The starting design was a 117-residue nanobody, modelled with its three CDR loops against strands and neighbouring loops of a DUF5753 domain-containing protein from Streptosporangiaceae. Residues are numbered sequentially along each chain, not by an antibody scheme.

Target: MDIRRTTVPGSGIIHHYDTRQGDHVGVMVFDDGRRALMIYDGGDADVPSHVVDLDGDEADWVAELLHSRSLADRLSAVERRLAQLIGRRS

Starting binder: DVQLVESGGGVVQPGGSLRLSCVASGYTGSFYEQGWYRQAPGKEREKVAHILFDGSTKYADSAKGRFTISRDESKNTVYLQMNSLRPEDTAAYYCRAFPIRLLRFYWGQGTLVTVSS

A model of the two together, with the target as the first chain:
Amino acid sequence: MDIRRTTVPGSGIIHHYDTRQGDHVGVMVFDDGRRALMIYDGGDADVPSHVVDLDGDEADWVAELLHSRSLADRLSAVERRLAQLIGRRS
Amino acid sequence: DVQLVESGGGVVQPGGSLRLSCVASGYTGSFYEQGWYRQAPGKEREKVAHILFDGSTKYADSAKGRFTISRDESKNTVYLQMNSLRPEDTAAYYCRAFPIRLLRFYWGQGTLVTVSS
């Protein structure tokens, strides 16, 4: 996986990834803690075609779901925790 | 609200020149990208040129050598200098901007350029 960085002075850093399937994804990390997901659809490598603005809590939630260790194990753990929180004991 | 207003379009003979302007209002921060697009009747909108936050520029093949994008930050204005105009350049020209802190693309209303022989 090839990882590149673009510094946007006064705002933050864009981390670029090229996936093995040929998708170009960027993650903008703002100095204030905001995150944005950026999709580059091949028409222009310098300008994203779609942008998703995430606040810190939203970014944390998405990152937790994207953890690479055994997706099945992580999913099972989340399902068990949700079952506990929904009040199995009520 | 961010508003982009284009001006400078008109009717010109082949070989002539025009300078388009795009004035941005309602935003006081930096732009990640500012650019010009055009759409001829019956065709898809296409990029003509862009200028990035670092001043680097990129041009469509059809524009290289004839058009120049530039920016005057003190006037919050982006320009497209169009030289050696051809009938094929006839289109509505649109300004687009990406203000980095808003994470959205904004479009102007467009300005018409007609190159008639």

Binder Y32 and F53 lay against the target's N-terminal stretch around V8, while binder K47, H50 and K58 made polar contacts with target D44. In CDR3, F98, I100, L103 and F105 covered a largely hydrophobic target surface that included M28, F30, P48 and V51. All structures and effects of sequence changes described here were inferred by computation, and none was measured.

The first variant, E33→Y/S56→T/R101→E/R104→K, was predicted to form a more stable complex. Binder R101 had paired with target D32 but sat near the like charge of R34. Glutamate instead formed a salt bridge with R34, hydrogen-bonded to target S11 and touched F30. Binder Y33 lay on target V47, as E33 had, and positions 56 and 104 made no lasting contact before or after. No single change could be credited, and all four were carried forward as the parent.

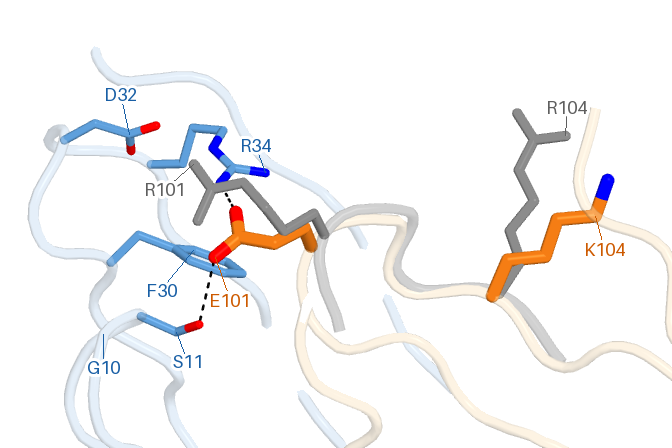
R101→E and R104→K with target G10, S11, F30, D32 and R34, showing old side chains in gray, new ones in orange and target residues in blue. Each close-up shows one of several predicted models, with close polar atoms joined by dashes; only those that persist from model to model count as bonds in the text.

The I100→L variant, modelled with the target, seemed a weaker binder. Leucine kept isoleucine's contacts with target M28 and F30 and also reached V8, while binder E101 lost touch with F30. The contacts gave no clear explanation, though isoleucine's β-branched shape may have fitted better.

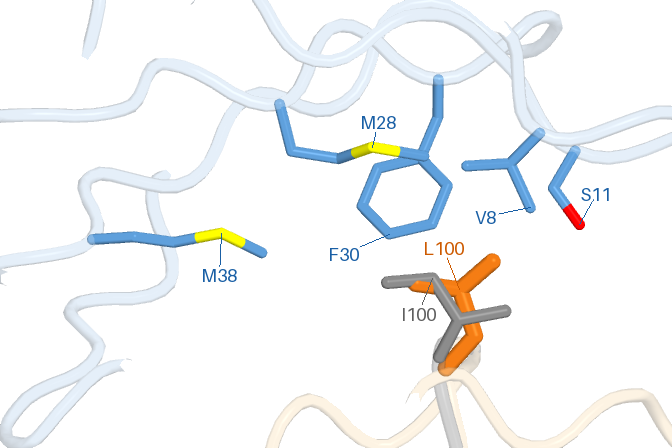
I100→L with target V8, S11, M28, F30 and M38.

For E101→L, the computed reading was a probable loss in affinity. Leucine retained the packing on target F30 and the backbone hydrogen bond to R34, but gave up the S11 hydrogen bond and the R34 salt bridge. Binder K58 also lost its bridge to target D46. Position 101 seemed to need a polar side chain.

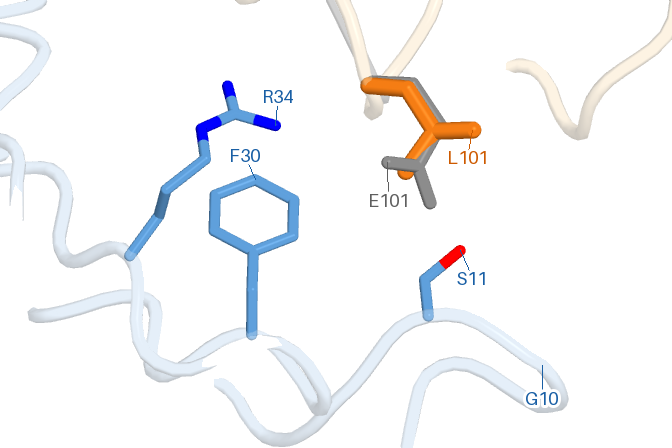
E101→L with target G10, S11, F30 and R34.

Following F98→V, the binder was predicted to bind more weakly. The phenyl ring had rested on target M38 and V51, whereas valine only grazed V47. Binder L103 and F105 picked up contacts, but I100 came away from target M28 and F30. Valine was probably too short to fill this hydrophobic space.

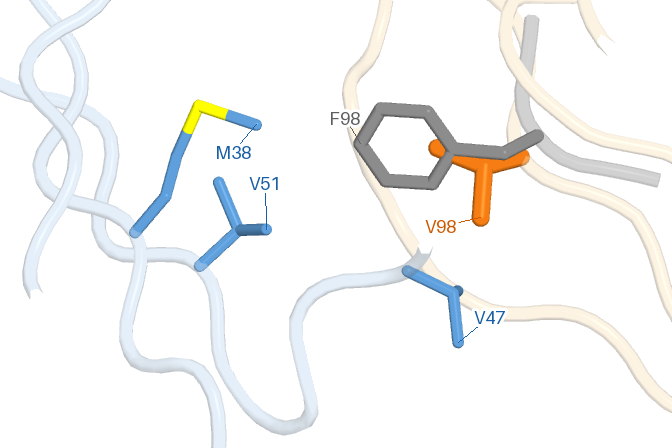
F98→V with target M38, V47 and V51.

Y32→H/Y33→L/H50→D/L103→I appeared to impair predicted binding severely, and the variant could not be placed reliably on the target. In the parent, Y32 had covered target V8 and I14, Y33 had covered V47, and L103 had lain among F30, A36, V51 and D53. Binder H50 had hydrogen-bonded to target D44 and D46, which might repel an aspartate, but the four effects could not be separated.

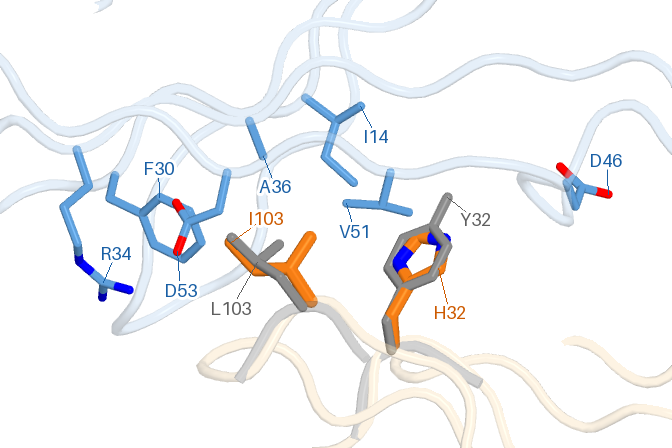
L103→I and Y32→H with target I14, F30, R34, A36, D46, V51 and D53.

With L103→K alone, the complex was expected to be far less stable, and no convincing binding arrangement emerged. Although target D53 offered lysine a possible partner, the rest of leucine's surroundings, F30, A36 and V51, were nonpolar. Putting a charge among them was probably too costly.

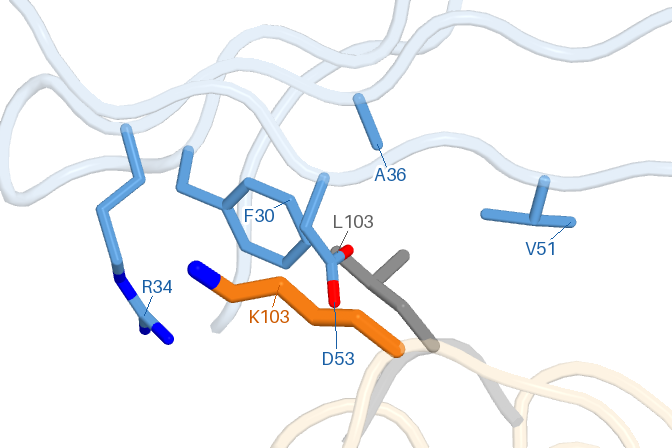
L103→K with target F30, R34, A36, V51 and D53.

The P99→A variant was seemingly a stronger binder in the model, and became the parent. Neither residue made a steady contact with the target. Next door, binder F98 gained target P48, while I100 and E101 lost F30. Removing proline's backbone constraint may have let CDR3 settle differently, though the contacts alone did not account for the gain.

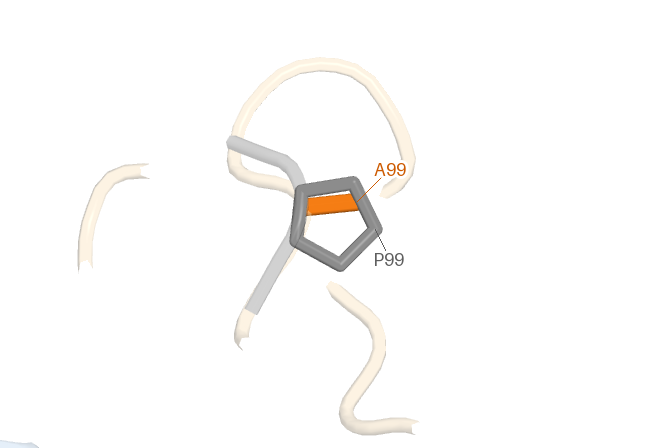
P99→A, with no target residue close enough to be drawn.

The prediction for I100→R was a large loss in affinity, with no dependable placement of the binder. Isoleucine had been lying against target V8 and M28. A long, charged side chain was presumably a poor match for those nonpolar neighbours.

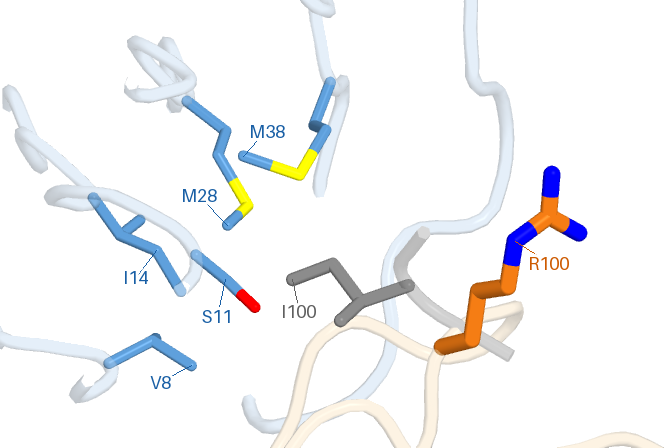
I100→R with target V8, S11, I14, M28 and M38.

After F53→L, modelled binding was weaker. This CDR2 phenylalanine had spanned target T6, V8 and P9, but leucine reached only V8, and binder I100 lost its own contact with V8. A broad, flat ring seemed to cover this stretch better than a smaller aliphatic group.

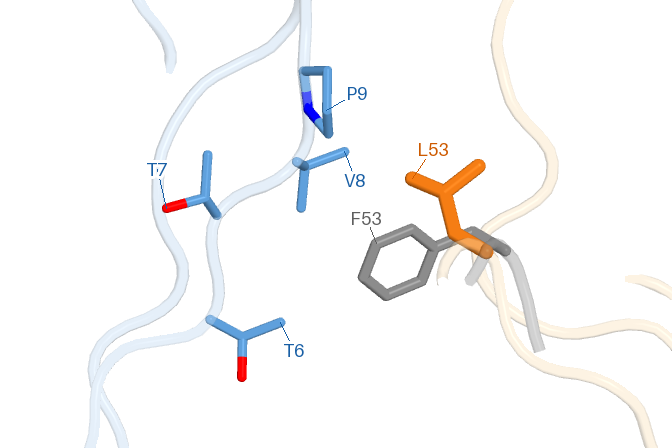
F53→L with target T6, T7, V8 and P9.

H50→K appeared to have no real effect on predicted binding, so the parent kept histidine. Lysine replaced a hydrogen bond to target D46 with salt bridges to D44 and D46, while binder I100 lost target V8. With binder K47 and K58 already serving this acidic loop, another positive charge may have had little to add.

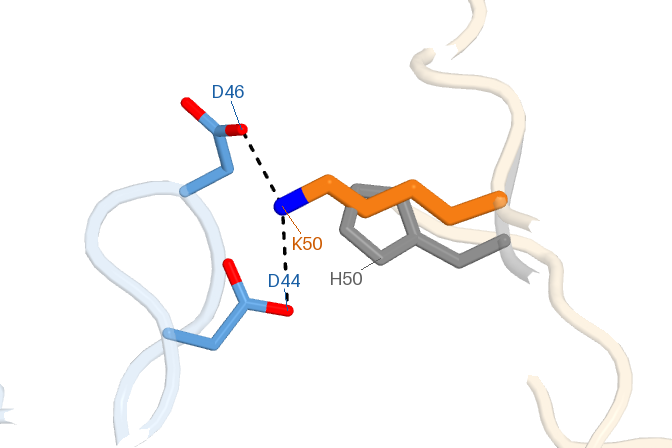
H50→K with target D44 and D46.

Once the binder acquired F105→N, the computed complex was more stable, and this variant became the parent. Phenylalanine had leaned on target V47 and P48, whereas asparagine hydrogen-bonded to the P48 backbone. Binder Y33 gained packing and a hydrogen bond with target D44, and Y32 reached T6, although K58 and I100 each lost some packing. The smaller, polar residue may have allowed CDR1 to seat better.

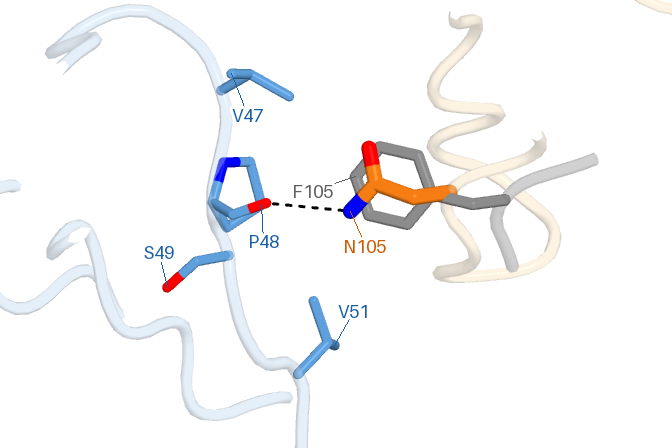
F105→N with target V47, P48, S49 and V51.

Modelled in the complex, the Y32→W variant looked like a weaker binder. Tryptophan touched the same target residues as tyrosine, T6, V8 and I14, and binder I100 gained V8 and I14. However, binder F53 lost target T6, and E101 lost its salt bridge to R34. The larger ring may have nudged the other loops out of position.

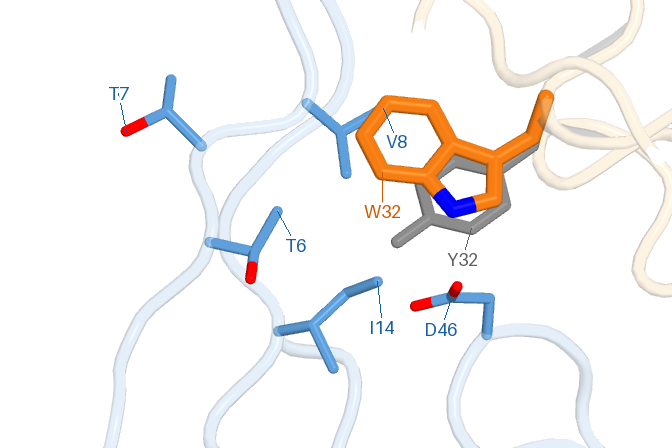
Y32→W with target T6, T7, V8, I14 and D46.

For E101→R, there was probably no real difference in computed affinity, and glutamate stayed. Arginine gave up the salt bridge with target R34, but kept the hydrogen bond to S11 and added one to the G10 backbone. Together with the leucine result, this suggested that hydrogen bonding mattered more here than the sign of the charge. It also cautioned against crediting the first variant's gain to charge reversal.

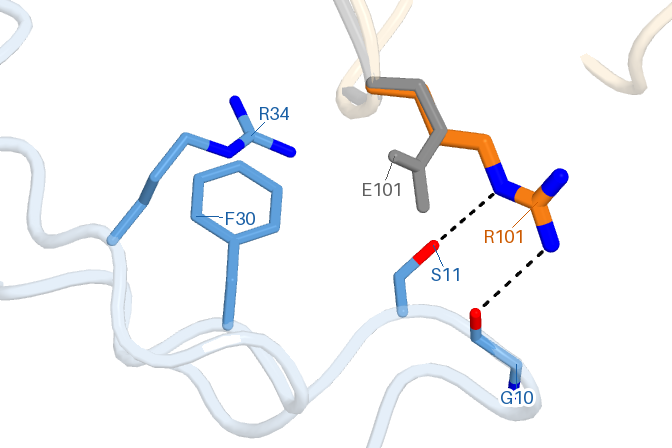
E101→R with target G10, S11, F30 and R34.

Following Y33→K/F53→V/L103→E/N105→Y, predicted binding was much weaker, and the binder found no well-defined position. The changes removed the Y33 ring from target D44, D46 and V47, shrank the side chain over T6, V8 and P9, and replaced the asparagine bonded to P48. They also put an acid in the hydrophobic site beside target D53. The earlier single changes made positions 53 and 103 plausible suspects, but this variant isolated neither.

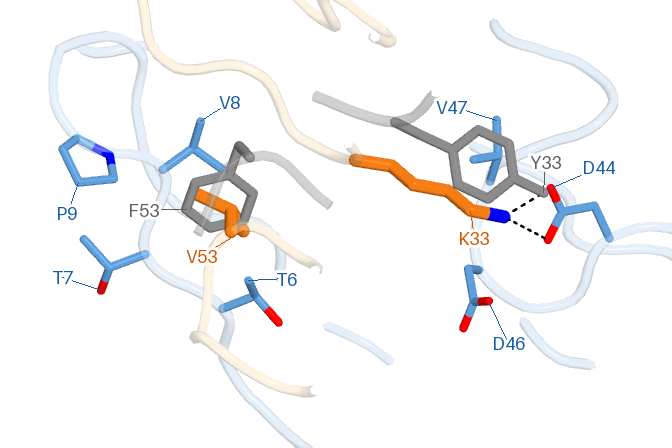
Y33→K and F53→V with target T6, T7, V8, P9, D44, D46 and V47.

L52→M/F53→L/I100→V/N105→Y appeared to impair modelled binding greatly. Binder M52 kept leucine's contact with target D46, V100 touched V8 as well as M28, and Y105 lay on V47 and P48 while retaining the backbone hydrogen bond. But L53 again reached only target V8, binder Y32 lost T6 and V8, and Y33 lost its hydrogen bond to D44. F53→L had been unfavorable alone, and the other changes may have compounded it.

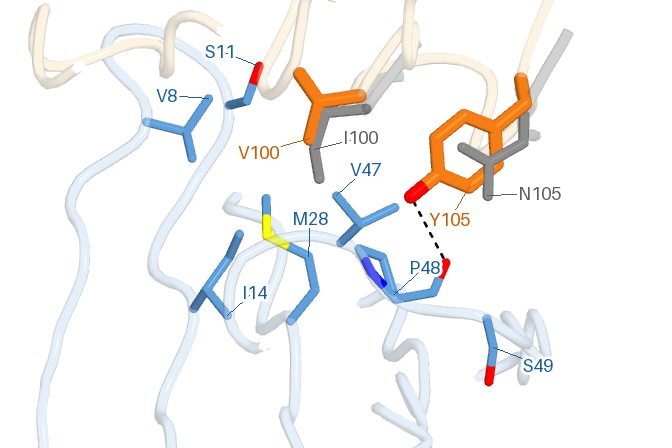
I100→V and N105→Y with target V8, S11, I14, M28, V47, P48 and S49.

With Y32→M/L52→T/F98→Y/L103→F, the complex was predicted to be far less stable and could not be modelled with confidence. The changes took a ring off target T6, V8 and I14, shortened the side chain on D46, added a hydroxyl near M38 and V51, and enlarged the residue between F30 and V51. Lost packing or crowding could each have contributed.

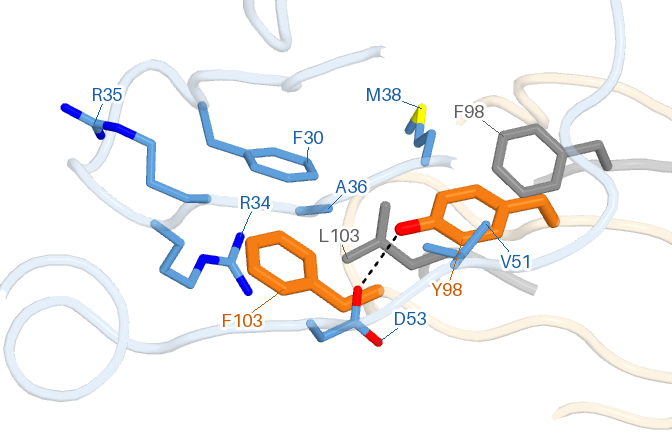
L103→F and F98→Y with target F30, R34, R35, A36, M38, V51 and D53.

The best design overall was the parent established by F105→N, carrying E33→Y/S56→T/P99→A/R101→E/R104→K/F105→N. It was predicted to bind far better than the start, although its modelled interface was only moderately certain.

Final binder: DVQLVESGGGVVQPGGSLRLSCVASGYTGSFYYQGWYRQAPGKEREKVAHILFDGTTKYADSAKGRFTISRDESKNTVYLQMNSLRPEDTAAYYCRAFAIELLKNYWGQGTLVTVSS

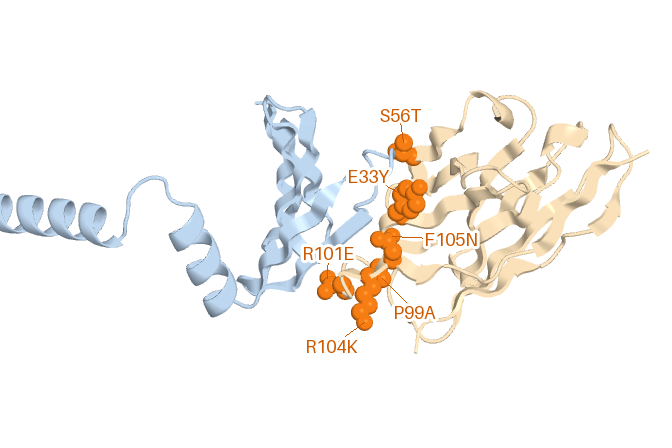
The whole final complex, with the target in pale blue, the binder in pale orange and side chains that differ from the start as orange spheres.

Taken together, the predictions favored well-fitted hydrophobic side chains in CDR3: binder F98 on target M38, V47, P48 and V51, I100 on M28, and L103 among F30, A36, V51 and D53. They favored binder Y32 and F53 as aromatic cover for the stretch around target V8. The acidic loop at target D44 and D46 was met by binder Y33, K47, H50, L52 and K58, with lysine doing about as well as histidine at 50. Elsewhere in CDR3, the models preferred alanine to proline at 99, a polar residue able to reach target S11 at 101, and asparagine facing the target P48 backbone at 105. The changes to avoid, on these predictions, were positive charges at binder positions 100 and 103, smaller aliphatic residues at 53 and 98, leucine at 100 or 101, and tryptophan at 32.